# Minibinder replacements against a mannose-family PTS IIA component

The target was the IIA component of a mannose/fructose/sorbose family PTS system from Bacillota.

Target sequence: MIGLLVTGHANFGSGITSSVNLIAGEQEDYRYVDFLPTYSLEDLSRELNKALDDLKDCEHILVFADLVGGTPFRTAVEVGYPRGNVTVIGGTNLPMLLEVSMTRKFEDDVEELVKTALQTGSEQVLKYEFQAVQQEECEDGI

Starting binder: SRAAREALGQIRRLLRVVAAWLRTNKGEIPLDLLRFILHRVTYLSRHLDRAQRREVADLMRAAFRAGGLSPEAEAIARRGLREVLTVRSLVDQ

Predicted complex (target, then binder):
């Protein structure tokens, strides 16, 4: 199973996880770490290592950080590198997490999961366009 | 094309999520999860030609048959089928 770890500034990890749980249900092999205002870098490293240890039975771990190059992102890279089975993704949004949380049950290829997460995250960032175009009716059936 | 192949692969995985959920949960699926998945299927279907989109519609029908749908989920499913079949495709022109 591919494990998931979500981390970011303040309550990013816990906050976005509450949305994942609401929409897609409780997740196995899933952890989060909040970079709280009171944390030192040593506190963050310790909590990330603890979360990665909790996921040690996973074949691979995907870490989703809020900002590319931010402290959670950089610290996740630093603590994850020696483990050899950690991939770090930044710029995380809810569509990324929903896609991977569900599809990791049917996909063991880490590179495919990462590709899908990145594609979903970018494709789901859209501005609504009001349209005045007439559409043909189509036949429906279930 | 490579874009169509990749889109079909992603669509198949998403529809496996729906089918597995419906089968495991006695036909219950969270409505916003279903909406999310079907929006993704429609968006990905922009890379497909008309024949491929009809294949997707058939795959969707098969996935929905994995369990009974509530009236609300059925309405969402019917809209999803319509949207896949009517989406403005990048390759229909």
């Amino acid at each position: 199973m591919i494990g998931l770890l979500v981390t970011g500034h303040a309550n990013f990890g816990s906050g976005i996880t509450s949305s994942v749980n609401l929409i897609a249900g409780e997740q196995e092999d899933y952890r989060y770490v909040d970079f709280l205002p009171t944390y030192s870098l040593e506190d963050l490293s310790r909590e990330l290592n603890k979360a990665l240890d909790d996921l040690k039975d996973c074949e691979h771990i995907l870490v989703f950080a809020d900002l590319v190059g931010g402290t959670p992102f950089r610290t996740a890279v630093e603590v994850g590198y020696p483990r050899g089975n950690v991939t770090v993704i930044g710029g995380t949004n809810l569509p990324m997490l929903l896609e991977v949380s569900m599809t990791r049950k049917f996909e063991d290829d880490v590179e495919e999961l990462v590709k899908t997460a990145l594609q979903t995250g970018s494709e789901q960032v859209l501005k609504y366009e009001f349209q005045a175009v007439q559409q043909e009716e189509c036949e429906d059936g279930i | 094309s490579r874009a169509a192949r990749e889109a079909l692969g992603q669509i198949r995985r998403l529809l496996r999520v729906v089918a597995a959920w419906l089968r495991t949960n006695k036909g219950e699926i969270p409505l916003d999860l279903l909406r999310f998945i079907l929006h993704r299927v429609t968006y990905l279907s922009r890379h497909l030609d008309r024949a491929q989109r009809r294949e997707v519609a058939d795959l969707m029908r098969a996935a929905f048959r994995a369990g009974g749908l509530s009236p609300e989920a059925e309405a969402i499913a019917r809209r999803g089928l319509r949207e896949v079949l009517t989406v403005r495709s990048l390759v229909d022109q």

All structures and effects on binding described here were computed predictions, and none was measured.

## Step 1: His39Arg and Arg78Leu

Against the target, the binder with His39Arg and Arg78Leu was predicted to perform on a par with the starting design. Neither version could be placed reliably on the target, so there were no contacts to interpret for these replacements in helices 2 and 4. The starting sequence remained the working design.

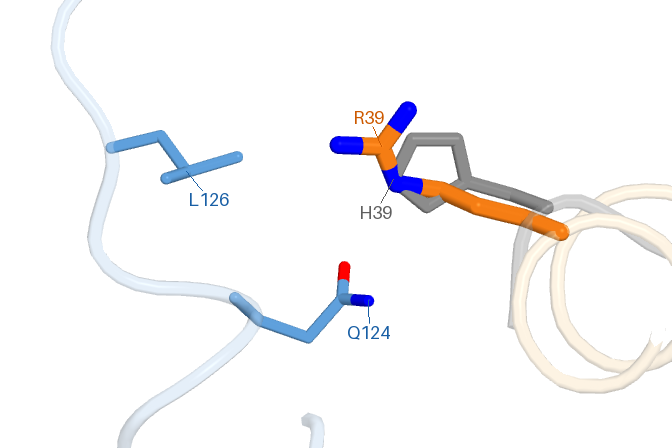
His39Arg beside target Gln124 and Leu126, with the old side chain in gray, the new one in orange and target residues in blue. These views use one predicted model apiece and draw its polar contacts as dashes; the text follows the consensus of the predictions, so the two can differ.

## Step 2: Leu33Ala

With Leu33Ala, the modelled grip on the target tightened. The binder now took up a definite position, with Ala33 in helix 2 resting against target Ile23. The small methyl group probably let the helix approach a hydrophobic surface where leucine had been too bulky. This became the working design.

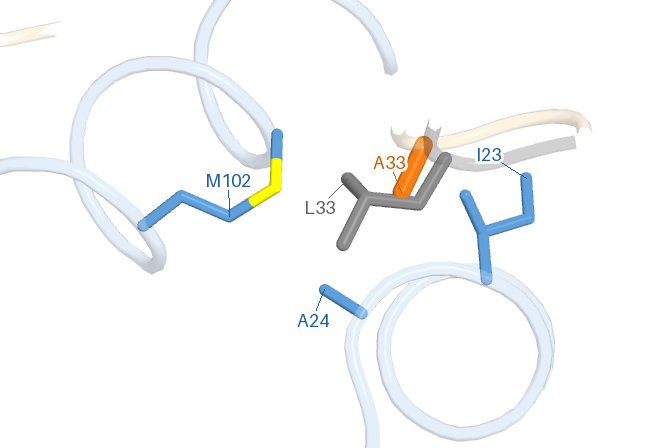
Leu33Ala with target Ile23, Ala24 and Met102.

## Step 3: Arg16Met

Arg16Met was likely a wash for predicted binding and was not kept. Both side chains lay against target Phe106 from helix 1, suggesting that this contact relied on their aliphatic carbons and had little need of a charge.

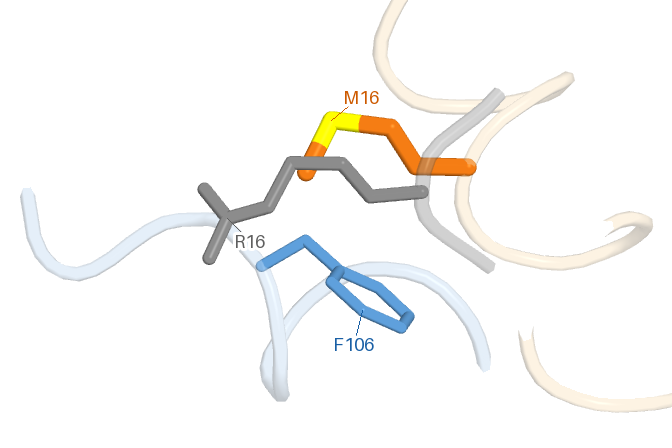
Arg16Met beside target Phe106.

## Step 4: Leu14Arg

Binding-wise, the Leu14Arg variant was predicted to be impaired. Leu14 in helix 1 had only grazed target Glu99 and Thr103, yet arginine left the binder without a reliable placement. A long, charged side chain may have been hard to accommodate, even near a glutamate. Leucine stayed.

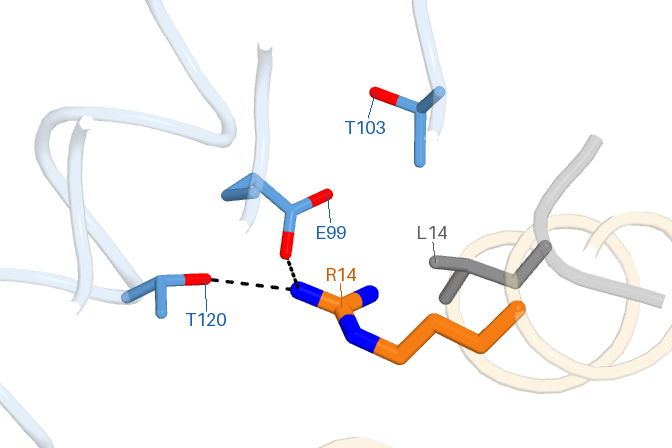
Leu14Arg with target Glu99, Thr103 and Thr120.

## Step 5: Gln10His

The Gln10His form was predicted to perform far better than the working design and took its place. Gln10 in helix 1 had touched target Thr116 and hydrogen-bonded to target Gln119. Histidine kept the threonine contact while lying against and hydrogen-bonding to target Glu99, possibly a better polar partner. Meanwhile, binder Arg40 gave up its salt bridge to that glutamate and gained contact with target Gln124.

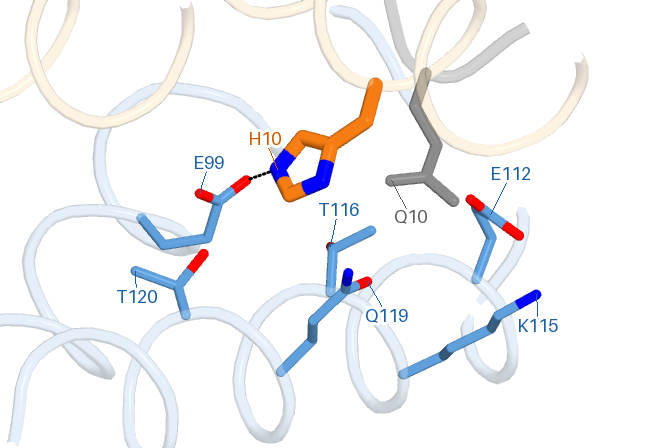
Gln10His among target residues including Glu99, Thr116 and Gln119.

## Step 6: Tyr43Ile

The computed grip of the Tyr43Ile variant loosened, so it was set aside. Tyr43 in helix 2 had leaned on target Glu123, which isoleucine scarcely reached, and binder His39 lost its hydrogen bond to target Gln124. The longer, flat aromatic side chain probably supported this end of the helix better.

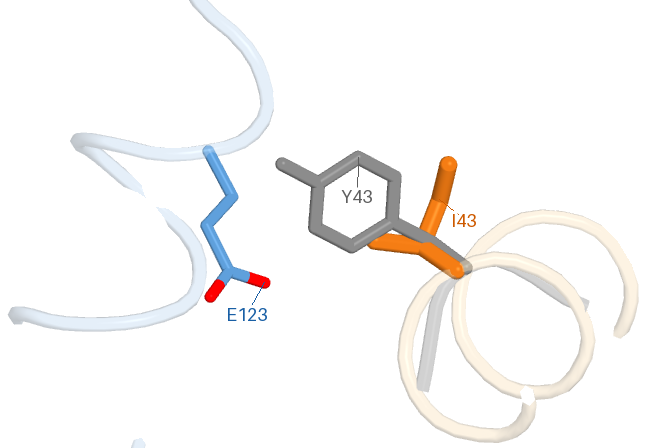
Tyr43Ile beside target Glu123.

## Step 7: Pro30Trp

Pro30Trp was predicted to be a large setback and was dropped. Pro30, in the loop before helix 2, had just brushed target Ile23, and with tryptophan no dependable complex emerged. The loss of proline's backbone restraint or the added bulk could have been responsible.

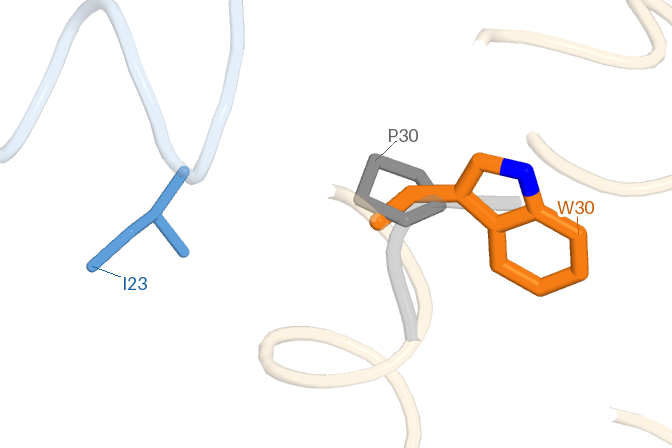
Pro30Trp beside target Ile23.

## Step 8: Arg16Asn and Arg40His

Predicted binding was severely impaired by Arg16Asn with Arg40His, and neither was kept. Binder Arg16 had rested on target Phe106. Arg40 in helix 2 had formed a salt bridge with target Glu123, hydrogen-bonded to target Thr120 and touched target Gln124. The variant had no settled position, perhaps because the shorter side chains fell short of these partners, though their effects could not be separated.

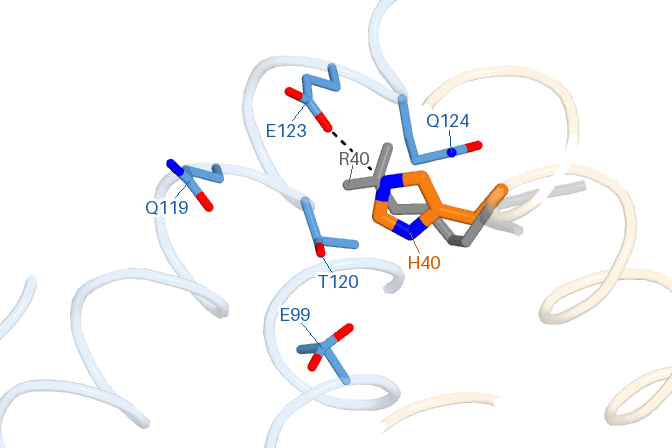
Arg40His with target Glu99, Gln119, Thr120, Glu123 and Gln124.

## Step 9: His10Arg, Leu22Pro and Arg23Glu

The form combining His10Arg, Leu22Pro and Arg23Glu performed better in the predictions and became the working design. Arg10 exchanged histidine's partners for hydrogen bonds to target Gln119 and Thr120 and a salt bridge to target Glu123. Target Glu99 now paired with binder Arg40 again and touched binder Leu14 and Phe36. Positions 22 and 23 in helix 1 made no lasting target contact before or after, but the gain could be credited only to the whole set.

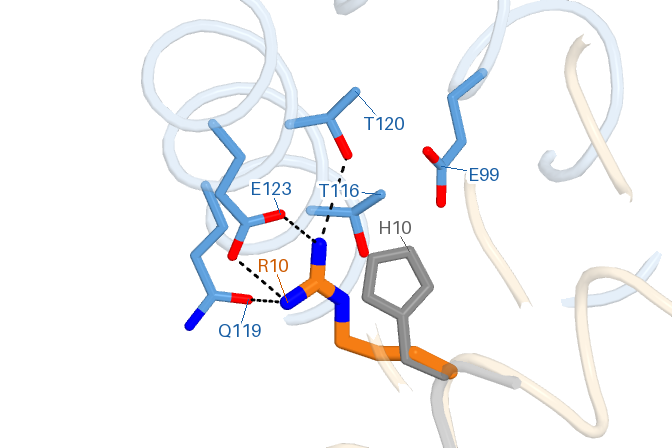
His10Arg with target Glu99, Thr116, Gln119, Thr120 and Glu123.

## Step 10: Trp21Val and Glu23Arg

With Trp21Val and Glu23Arg, the modelled grip loosened sharply, and both were discarded. Valine in helix 1 still met target Ala24, and position 23 still had no stable partner. Elsewhere, binder Arg10 lost its salt bridge to target Glu123, and binder Pro30 left target Ile23. Binder Arg13 traded target Thr103 for Phe106, while binder Pro22 reached target Gly25. This suggested a shift of the whole binder, which either replacement might have caused.

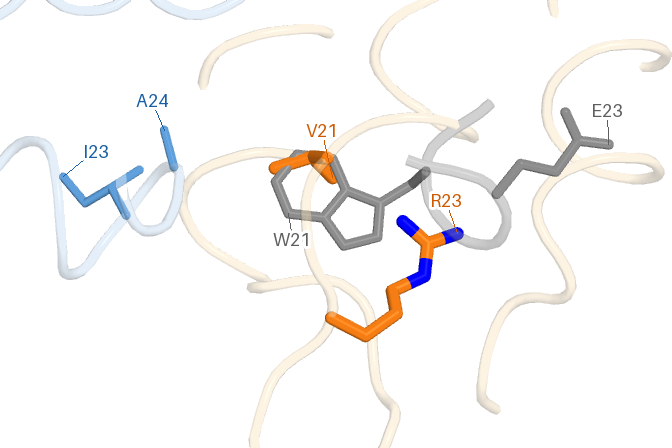
Trp21Val and Glu23Arg with target Ile23 and Ala24, the old binder overlaid on the new pose.

## Step 11: Pro30Val

Pro30Val was likely a major setback for computed binding. Proline had been sitting against target Ile23, whereas the valine variant could not be positioned with confidence. Since valine and tryptophan both fared badly, loop geometry seemed a likelier explanation than size alone. The working design was unchanged.

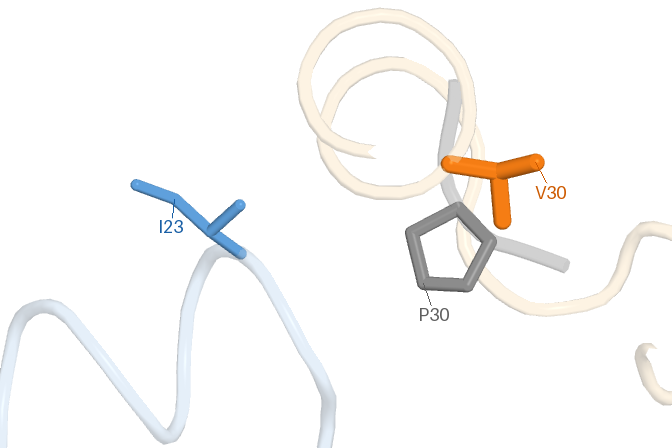
Pro30Val beside target Ile23.

## Step 12: Arg10Val

Binding-wise, the Arg10Val variant was predicted to be greatly impaired and was rejected. Valine touched target Thr116 but could not reproduce arginine's polar bonds to target Gln119, Thr120 and Glu123. Binder Leu14 also left target Glu99, although binder Phe36 gained target Thr120. This polar patch apparently suited a hydrogen-bonding side chain with more reach.

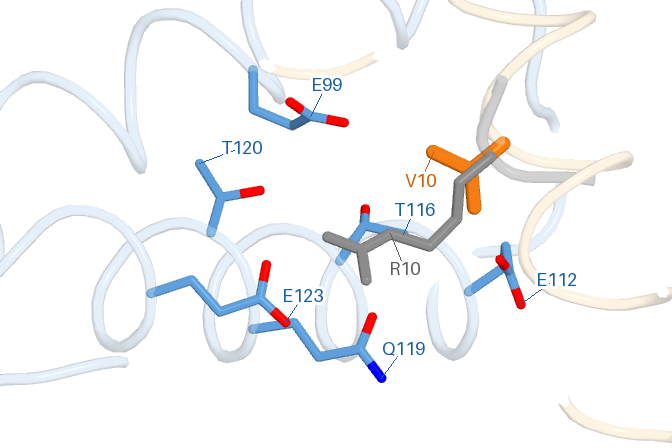
Arg10Val among target residues including Thr116, Gln119, Thr120 and Glu123.

## Step 13: Arg10Leu, Val17Ile and Asp32Trp

The form carrying Arg10Leu, Val17Ile and Asp32Trp was predicted to perform far worse than the working design and went no further. It had no trustworthy placement. Previously, Val17 in helix 1 had nestled against target Met102, Thr103 and Phe106, and Asp32 in helix 2 had skimmed target Ile23. Losing the polar bonds of binder Arg10 was a plausible cause, given step 12, but crowding at the other positions may have contributed.

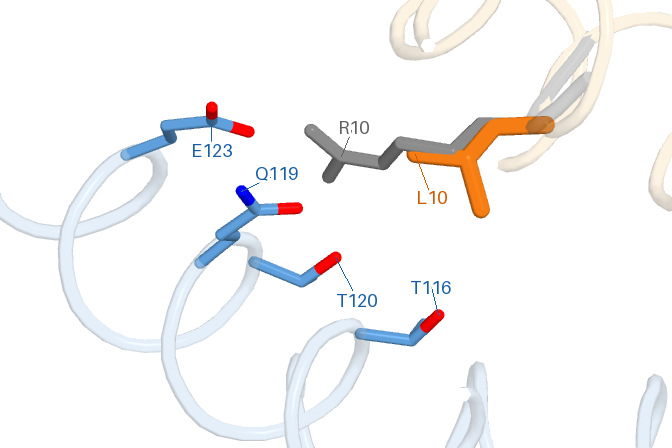
Arg10Leu with target Thr116, Gln119, Thr120 and Glu123, the variant overlaid on the earlier design's pose.

## Step 14: Thr24Glu

The predicted grip of the Thr24Glu variant neither tightened nor loosened, and threonine stayed. Glutamate preserved this helix 1 position's contact with target Lys105 and added a salt bridge to it. The pairing may have only repaid the cost of drawing the charges out of water.

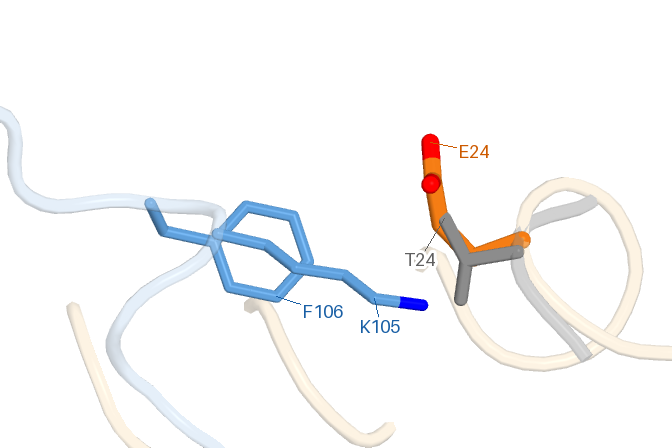
Thr24Glu with target Lys105 and Phe106.

## Step 15: Arg13Asn and Pro30Asn

Arg13Asn with Pro30Asn was a predicted improvement, and both entered the working design. Arg13 in helix 1 had touched target Thr103, formed a salt bridge with target Glu107 and hydrogen-bonded to target Thr116. Asparagine lay against target Thr103 and Phe106 and hydrogen-bonded to the same glutamate.

In the binder's loop, Asn30 retained contact with target Ile23 and added a hydrogen bond to the backbone of target Leu22. Binder Leu14 gained target Thr103, while binder Arg10 lost its salt bridge to target Glu123. Compact amides may have allowed a closer fit, but neither was tested alone.

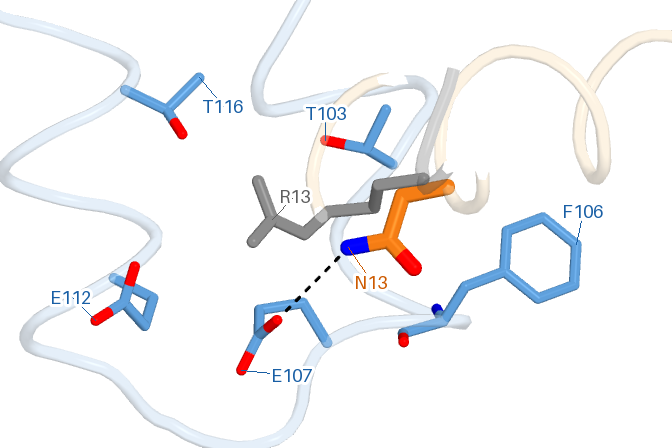
Arg13Asn among target residues including Thr103, Phe106, Glu107 and Thr116.

## Step 16: Ala33Tyr and His39Tyr

Computed binding was heavily impaired by Ala33Tyr with His39Tyr, and the pair was dropped. Binder Tyr33 reached beyond target Ile23 to Ala24, Leu98 and Met102, and hydrogen-bonded to that leucine's backbone. Binder Tyr39 touched target Gln124 without histidine's hydrogen bond.

Binder Arg10 gained bonds to target Glu112 and Thr116, but binder Glu6, Leu14 and Asn30 lost their links to target Lys115, Glu99 and Leu22, respectively. Bulk at position 33 may have displaced the binder, consistent with step 2, although His39Tyr could have shared the blame.

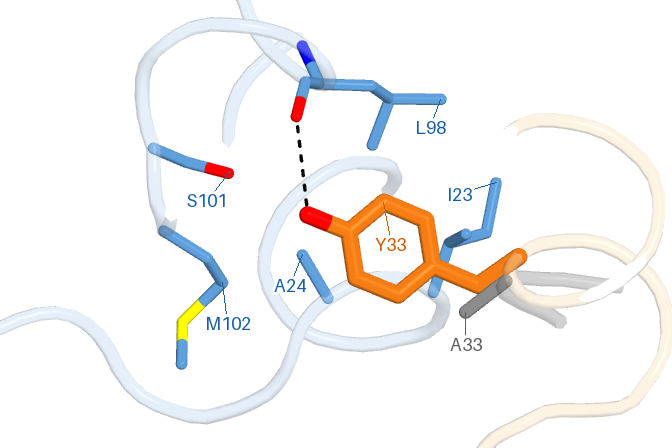
Ala33Tyr with target Ile23, Ala24, Leu98, Ser101 and Met102.

## Step 17: Leu14Ile

Against the target, the Leu14Ile form was predicted to perform far worse, so leucine was retained. Isoleucine kept target Thr103 but lost target Glu99, and binder Asn13 slipped off that threonine. New contacts from binder Arg10 to target Glu112 and Thr116, and from binder Phe36 to target Thr120, did not compensate. As both isomers are hydrophobic, shape probably mattered here.

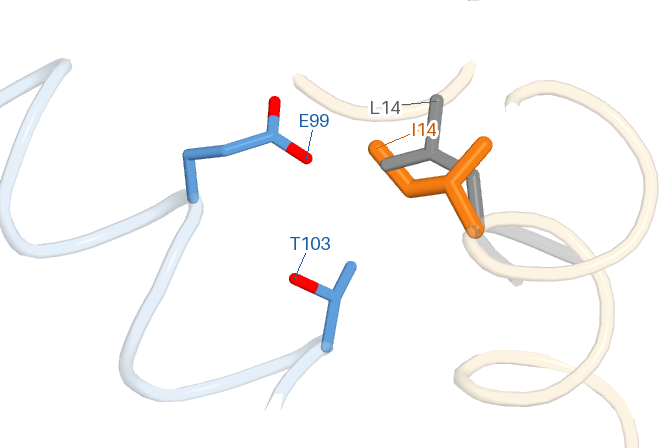
Leu14Ile with target Glu99 and Thr103.

## Step 18: Leu14Gln, Asn25Trp and Arg40Lys

With Leu14Gln, Asn25Trp and Arg40Lys, the expected grip loosened greatly, and none was kept. No clear binding arrangement remained. The replacements removed the leucine lying against target Glu99 and Thr103, a loop asparagine bonded to the backbone of target Ala24, and the arginine linking target Glu99, Thr120 and Glu123. Lysine kept the charge but lacked arginine's broad hydrogen-bonding head. Any of these losses could have mattered.

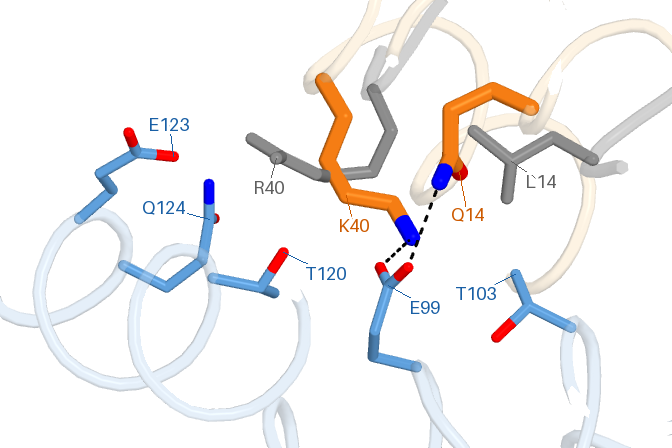
Arg40Lys and Leu14Gln with target Glu99, Thr103, Thr120, Glu123 and Gln124.

## Gln10Arg, Arg13Asn, Leu22Pro, Arg23Glu, Pro30Asn and Leu33Ala together

The working design from step 15 was the best overall, with a confidently modelled interface and far better predicted binding than the start.

Final binder: SRAAREALGRIRNLLRVVAAWPETNKGEINLDALRFILHRVTYLSRHLDRAQRREVADLMRAAFRAGGLSPEAEAIARRGLREVLTVRSLVDQ

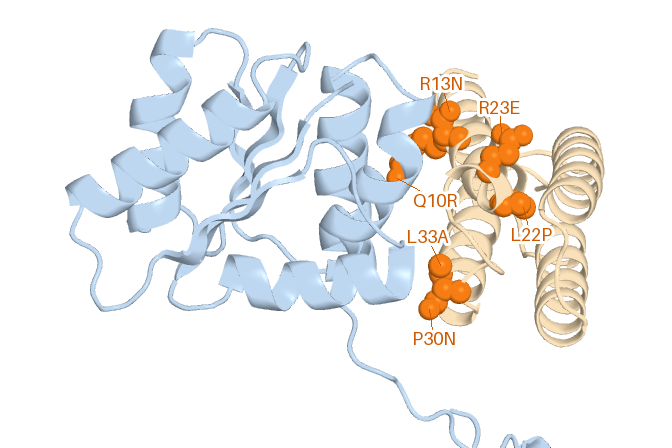
The final complex, with the target in pale blue, the binder in pale orange and side chains that differ from the start as orange spheres.

## What the predictions favored

The predictions favored a closely fitted hydrophobic center. Small Ala33 suited target Ile23, and binder position 14 preferred leucine against target Glu99 and Thr103. Binder Val17, Phe36 and Ile37 gathered around target Met102, though none was tested alone. Binder position 16 accepted arginine or methionine against target Phe106.

Around this center, they favored polar side chains: histidine or arginine at binder position 10, and asparagines at 13 and 30 as a pair. Tyrosine at 43 was preferred to isoleucine beside target Glu123. Binder Arg40, bridging target Glu99 and Glu123, looked worth preserving along with Trp21, Asn25 and His39, although that evidence came from combined replacements.

The predictions disfavored valine at binder position 10, arginine or isoleucine at 14, valine or tryptophan at 30, and probably any bulky residue at 33. Extra contacts, even a new salt bridge, did not guarantee better predicted binding.